The surface covered by the binder in this case was made of several strands and neighbouring loops of a cupin type-2 domain-containing protein from Bacteroidota. It offered aromatic side chains, charged groups and an exposed stretch of backbone. The binder was a nanobody (VHH) of 116 residues.

Target sequence: MENKPLDNVFDAPGWDKIKEYYETLIEKPGFRIEKIMSSGHTSPAEGWYDQNENETVILLKGHAVIEFEKDRRVEMKTGDVLTIYAHELHKVVFTSVDPECVWVAVFWN

Starting nanobody sequence: EVQLVESGGGLVQAGGSLRLSCAASGSISSVNEIGWYRQAPGKQRVVVASINSGGYIMYSNSVKGRFTISRDNAKNTVYLQMNSLKPEDTAVYYCWLFDSDDNDYWGQGTQVTVSS

All structures and effects on binding were computed, and none was measured. Residues are numbered sequentially along each chain, without an antibody numbering scheme.

At the outset, most contacts came from the binder's CDR2 loop. Its Ile57 and Tyr59, together with framework Asn61, paired backbone to backbone with target Asp50, Trp48 and Glu46, respectively. Framework Lys64 lay against target Trp48 and Leu89 and formed a salt bridge with Glu69. Each step mutated the current lead, the best design so far, and was compared with it.

Step 1 was p.Asn52Lys in CDR2, where the asparagine rested against target Tyr22 and hydrogen-bonded to it. Predicted binding was severely impaired. The variant could not be placed reliably on the target, so its contacts were unknown. A long, charged lysine was probably a poor substitute for a short, neutral amide beside that ring.

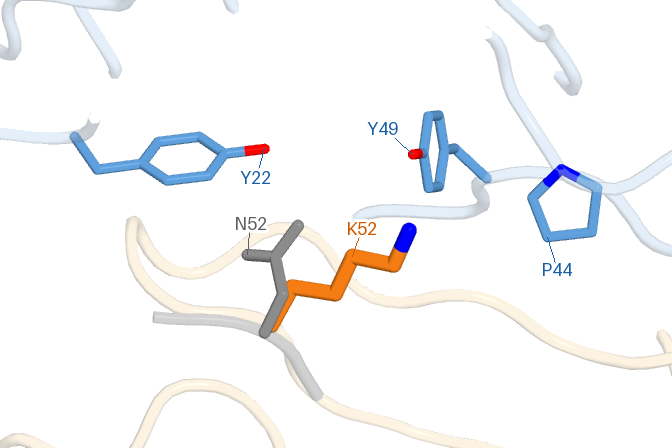
The p.Asn52Lys mutation near target Tyr22, Pro44 and Tyr49, with the old side chain gray, the new one orange and target residues blue. These views use one predicted model apiece and draw its polar contacts as dashes; the text goes by what most predictions agree on, which may be fewer bonds.

Step 2 combined p.Asn52Gly with p.Asp102Tyr. Asn52 bonded to target Tyr22, while Asp102, in CDR3, sat near the like charge of target Asp16. In the model, the pair made the binder far inferior to the current lead. No dependable complex emerged. Glycine lacks the side chain that met Tyr22, a plausible cause, but the two mutations were not separated.

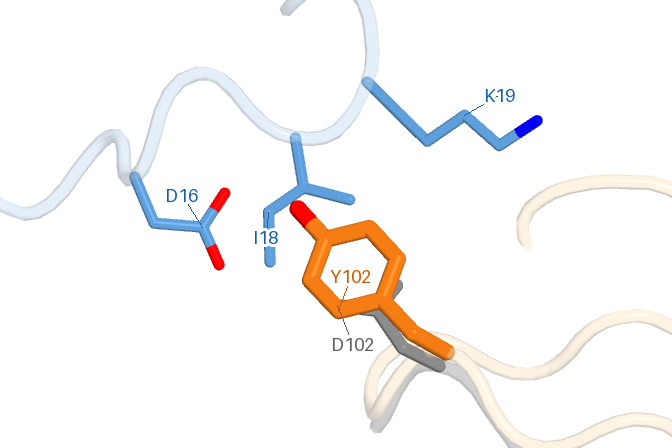
The p.Asp102Tyr mutation near target Asp16, Ile18 and Lys19, with the variant laid onto the earlier design's pose.

Step 3 was p.Gly55Ala, at a CDR2 position that only grazed target Arg32. The variant behaved computationally as a binder about equivalent to the current lead, and was not kept. Alanine made the same faint contact, suggesting that a methyl group had room here but little to do.

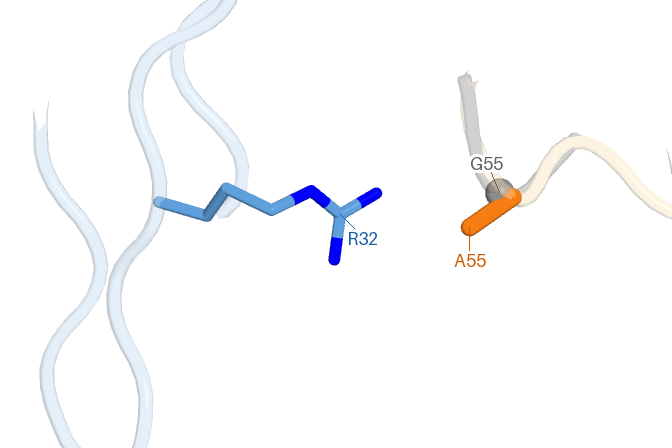
The p.Gly55Ala mutation beside target Arg32.

Step 4 paired p.Ser53Leu in CDR2 with p.Phe98Asp in CDR3. The serine brushed target Tyr22, and the phenylalanine lay against target Lys19. By the model's reckoning, the variant was a stronger binder, and it became the current lead. Leu53 now packed against Tyr22, and Asp98 formed a salt bridge with Lys19. Binder Asp102 also bridged to Lys19 and no longer sat close to target Asp16. Both the nonpolar cover on the ring and the better charge pairing could have helped, and neither mutation could be credited alone.

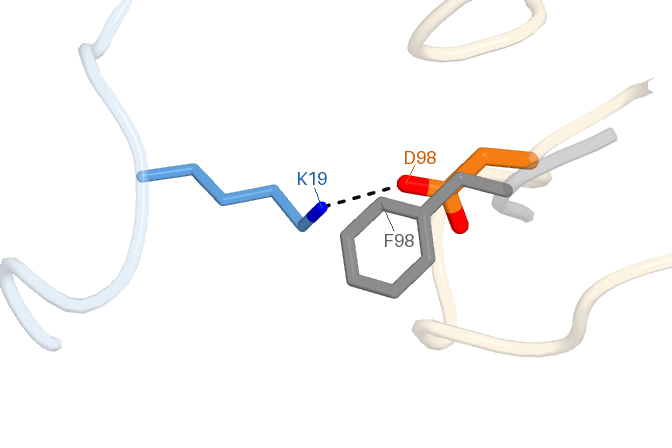
The p.Phe98Asp mutation beside target Lys19.

Step 5 introduced p.Gly55Asp, where the glycine now lightly touched target Arg32, Glu34 and Gln51. The predicted outcome for binding was essentially no change, and the lead stayed. Asp55 gained a hydrogen bond involving backbone with Gln51. Such a bond may only replace one made to water, which could explain why it brought no advantage.

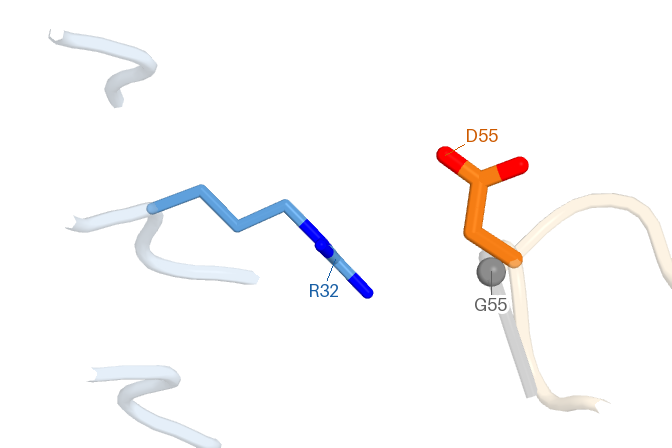
The p.Gly55Asp mutation beside target Arg32.

Step 6 joined p.Asn52Leu to p.Gly55His, replacing both the hydrogen-bond partner of target Tyr22 and the glycine near target Arg32, Glu34 and Gln51. The complex was predicted to form much less readily. Its arrangement was too uncertain to read. Leucine resembles asparagine in size but cannot hydrogen-bond through its side chain. Given the earlier results, position 52 was the likelier culprit, although the bulk of histidine could also have mattered.

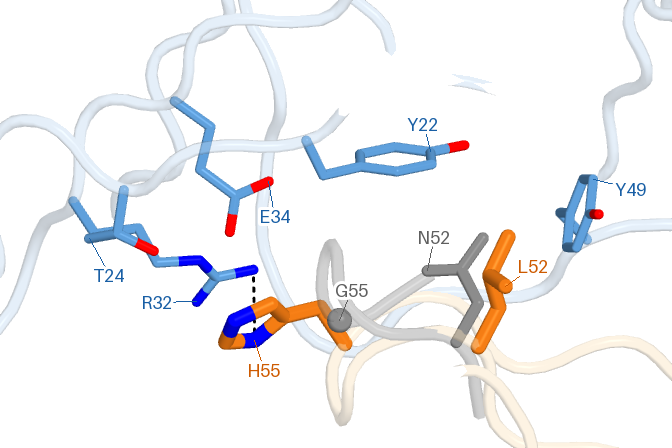
The p.Asn52Leu and p.Gly55His mutations near target Tyr22, Arg32, Glu34 and Tyr49.

Step 7 was p.Gly54Tyr in CDR2, where the glycine's backbone hydrogen-bonded to target Arg32. Modelled binding was greatly impaired, and no trustworthy placement was found. Glycine fits tight spaces and allows backbone angles that other residues resist, so a large ring may have crowded or reshaped the loop.

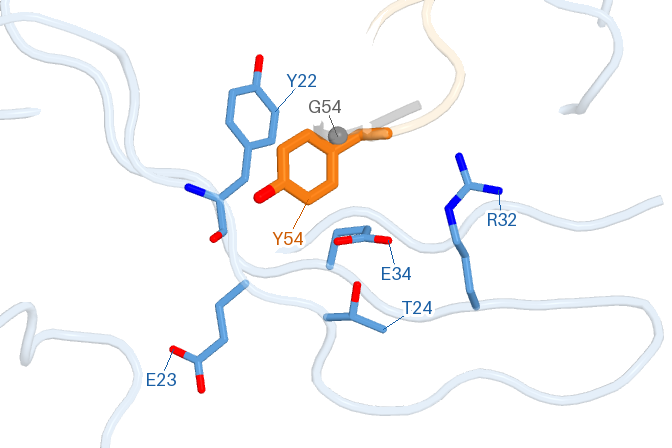
The p.Gly54Tyr mutation near target Tyr22, Arg32 and Glu34.

Step 8 was p.Tyr56Arg. This CDR2 tyrosine nestled among target Tyr22, Ile36, Tyr49, Gln51, Glu55 and Phe107, and hydrogen-bonded to Glu55. The mutation presumably made the binder far inferior to the current lead. The model settled on no reliable binding position. Arginine could complement the glutamate, but it probably matched the aromatic and aliphatic surroundings poorly.

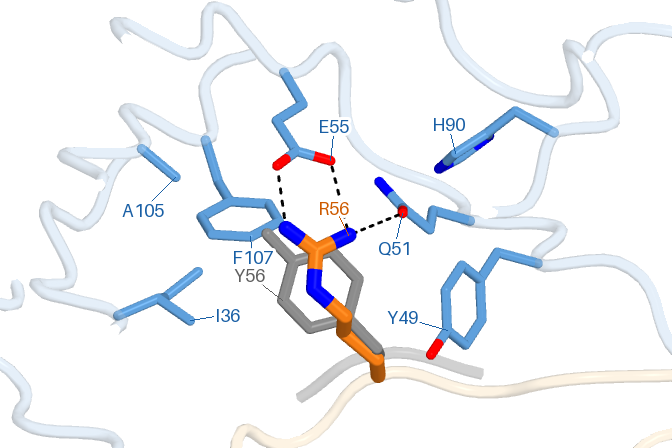
The p.Tyr56Arg mutation among target Ile36, Tyr49, Gln51, Glu55 and Phe107.

Step 9 was p.Met58Phe, also in CDR2. In the lead, the methionine lay across target Pro44, Gly47, Trp48 and Tyr49. The variant behaved as an improved binder in the prediction and became the current lead, retaining Leu53 and Asp98. Phenylalanine touched the same residues, so the gain probably lay in the quality of fit. A flat, rigid ring can cover proline and the backbone exposed at glycine, and it gives up less freedom on binding than a flexible methionine.

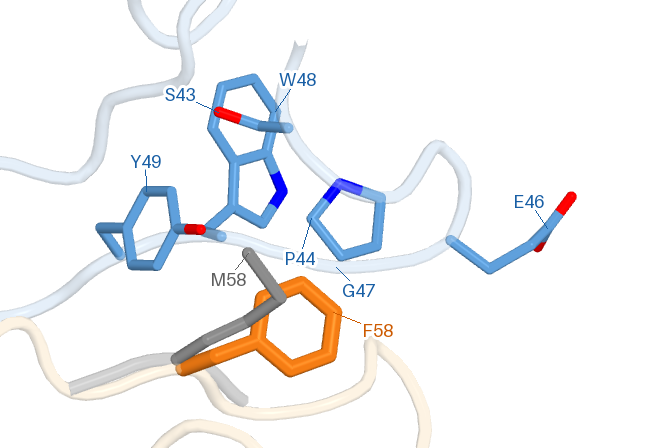
The p.Met58Phe mutation beside target Pro44, Gly47, Trp48 and Tyr49.

Step 10 was p.Gly54Met, at the glycine whose backbone bonded to target Arg32. The model judged this variant a much weaker binder than the current lead. Met54 kept that bond and reached target Tyr22, Glu34, Ile36 and Phe107. However, binder Asn52 lost its hydrogen bond to Tyr22, and binder Tyr56 lost its packing against the same residue. The new side chain apparently made its contacts at the expense of its neighbours.

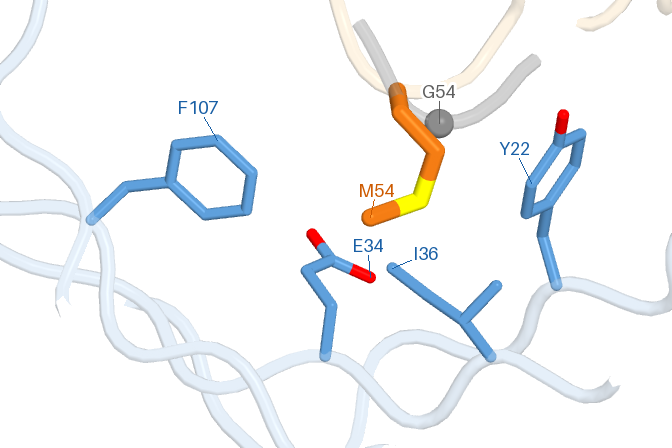
The p.Gly54Met mutation among target Tyr22, Glu34, Ile36 and Phe107.

Step 11 combined p.Tyr56Lys with p.Phe58Trp. The tyrosine occupied the largely aromatic site by target Glu55, and the phenylalanine covered target Pro44, Gly47, Trp48 and Tyr49. The computed outcome was a steep decline in binding. Lys56 formed a salt bridge with Glu55, hydrogen-bonded to target His90 and still touched Tyr49 and Phe107, but no longer packed against Tyr22, Ile36 or Gln51. Trp58 extended its reach to target Ser43, Glu46 and Lys91. Elsewhere, binder Asn32 came to rest on target Lys19, and the bond from binder Asn61 to Glu46 ceased to join backbone to backbone. Losing the ring at position 56 was a likely cause, though tryptophan's own effect remained unknown.

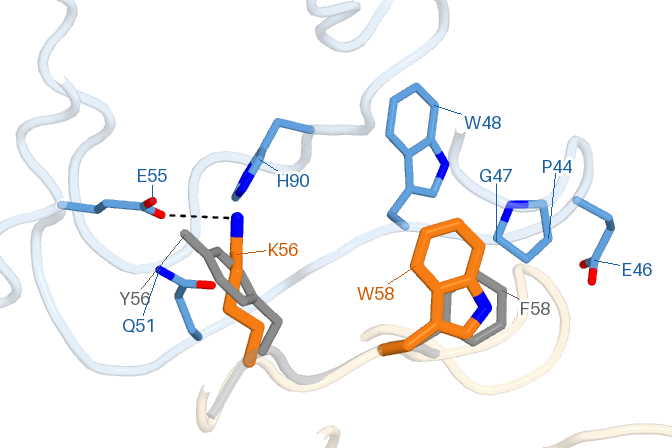
The p.Tyr56Lys and p.Phe58Trp mutations near target Pro44, Trp48, Glu55 and His90.

Step 12 applied p.Tyr56Arg to the lead that now carried Phe58, again replacing the ring that bonded to target Glu55 and touched the residues around it. The complex was expected to form far less readily. This time contacts could be read: Arg56 formed a salt bridge with Glu55 but packed only against Tyr49, and binder Asn61 lost its backbone pairing with target Glu46. As with lysine, a charge pair seemed unable to repay the lost packing.

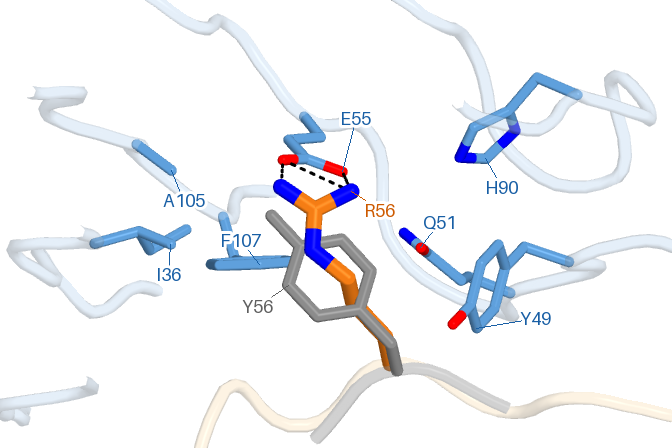
The p.Tyr56Arg mutation near target Ile36, Tyr49, Glu55 and Phe107.

Step 13 applied p.Gly54Tyr to the same lead, in which the glycine still bonded to target Arg32. Binding was sharply impaired in the prediction. Tyr54 preserved the backbone bond and leaned on target Tyr22, but binder Asn52 and Leu53 both lost their interactions with that ring. As with methionine, bulk at position 54 appeared to displace the existing partners of Tyr22.

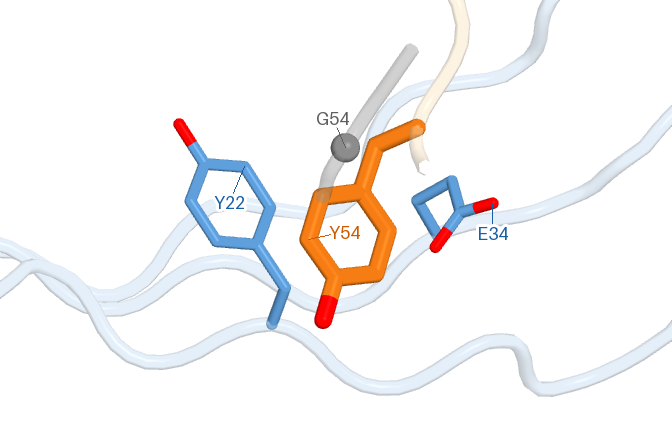
The p.Gly54Tyr mutation near target Tyr22 and Glu34.

Step 14 was p.Phe58Ile, replacing the ring over target Pro44, Gly47, Trp48 and Tyr49. According to the model, this made the binder far inferior to the current lead. Isoleucine touched the same residues, but the backbone pairing of binder Asn61 with target Glu46 disappeared. Being nonpolar was evidently not enough. A side chain that branches close to the backbone may lie less flat here than either methionine or phenylalanine.

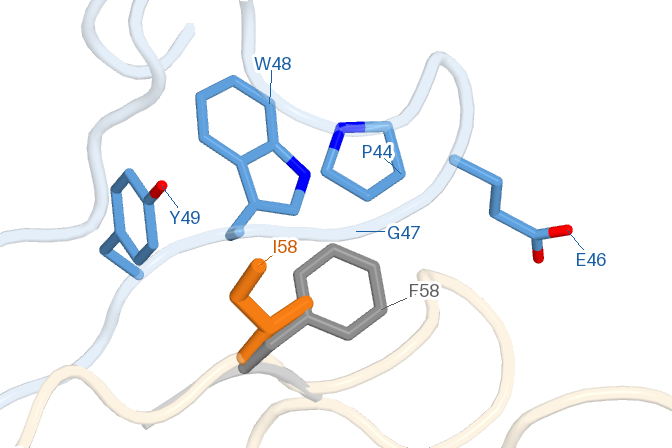
The p.Phe58Ile mutation beside target Pro44, Gly47, Trp48 and Tyr49.

Step 15 paired p.Leu53Gly with p.Tyr56Ile. Both original residues lay against target Tyr22, and the tyrosine also reached Ile36, Tyr49, Gln51, Glu55 and Phe107. The variant behaved as a badly compromised binder in the calculation, with no credible position on the target. Glycine removed a nonpolar side chain, and isoleucine offered neither a ring nor a hydroxyl for Glu55. Either loss could have contributed.

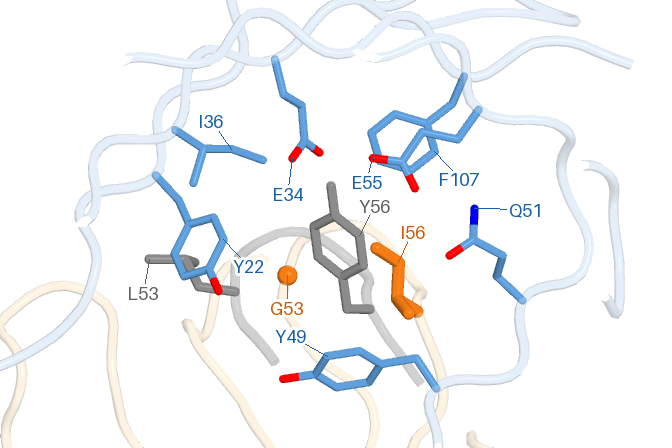
The p.Leu53Gly and p.Tyr56Ile mutations near target Tyr22, Ile36, Tyr49, Glu55 and Phe107.

Step 16 was p.Asn32Ser in CDR1, where the asparagine made only glancing contact with target Lys19. By the model's reckoning, the variant was about as good a binder as the current lead, and it was not carried forward. Serine touched Lys19 just as lightly, as might be expected of a swap between small polar residues at the rim.

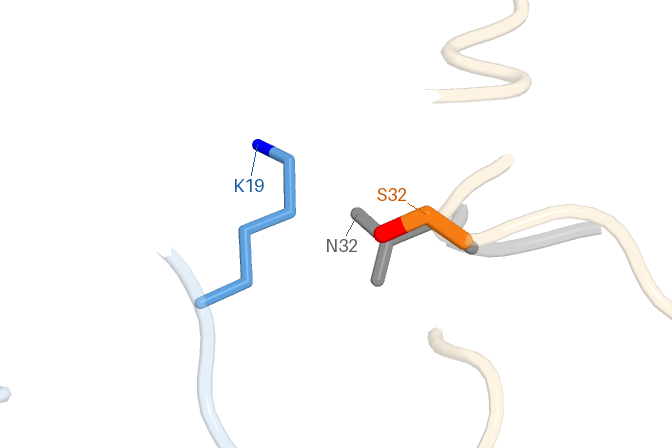
The p.Asn32Ser mutation beside target Lys19.

Step 17 introduced p.Tyr59His in CDR2. The tyrosine paired through its backbone with target Trp48 and rested against target Asp50. The predicted outcome was a decline in binding, though milder than the large losses seen earlier. His59 retained the backbone bond but lost the contact with Asp50, suggesting that the larger ring made a useful contribution of its own.

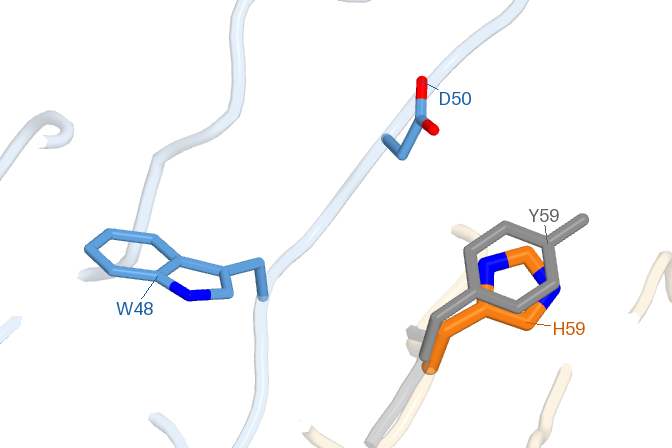
The p.Tyr59His mutation beside target Trp48 and Asp50.

The best design overall was the lead from step 9, carrying p.Ser53Leu, p.Met58Phe and p.Phe98Asp. It was predicted to bind far better than the starting nanobody, and its interface was modelled with confidence.

Final nanobody sequence: EVQLVESGGGLVQAGGSLRLSCAASGSISSVNEIGWYRQAPGKQRVVVASINLGGYIFYSNSVKGRFTISRDNAKNTVYLQMNSLKPEDTAVYYCWLDDSDDNDYWGQGTQVTVSS

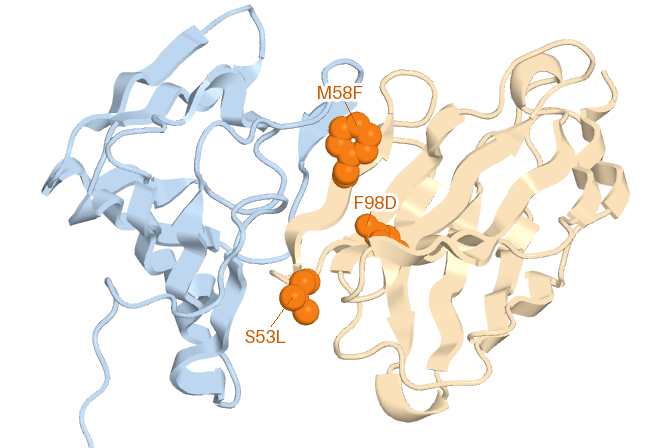
The whole final complex, with the target pale blue, the binder pale orange and the side chains that differ from the start as orange spheres.

For this target, the predictions favored an interface carried by CDR2. Binder position 56 called for tyrosine, with its ring among target Tyr22, Ile36, Tyr49 and Phe107 and a hydrogen bond to Glu55. Target Tyr22 was best served by the small amide of binder Asn52, with glycine at 54 leaving room. Phenylalanine was preferred at 58, over the patch around target Pro44 and Gly47, and tyrosine at 59, against target Asp50. Leucine at 53 and aspartate at 98 were favored as a pair, covering Tyr22 and, with binder Asp102, answering the charge of target Lys19. The lead also kept the backbone pairing of binder residues 57, 59 and 61 and the contacts of Lys64, while positions 32 and 55 tolerated the small substitutions tried.

The predictions argued against replacing Asn52, adding bulk at 54, exchanging the ring at 56 for a positive charge, and placing isoleucine at 58 or histidine at 59. More generally, they disfavored new contacts that came at the cost of the existing fit around target Tyr22.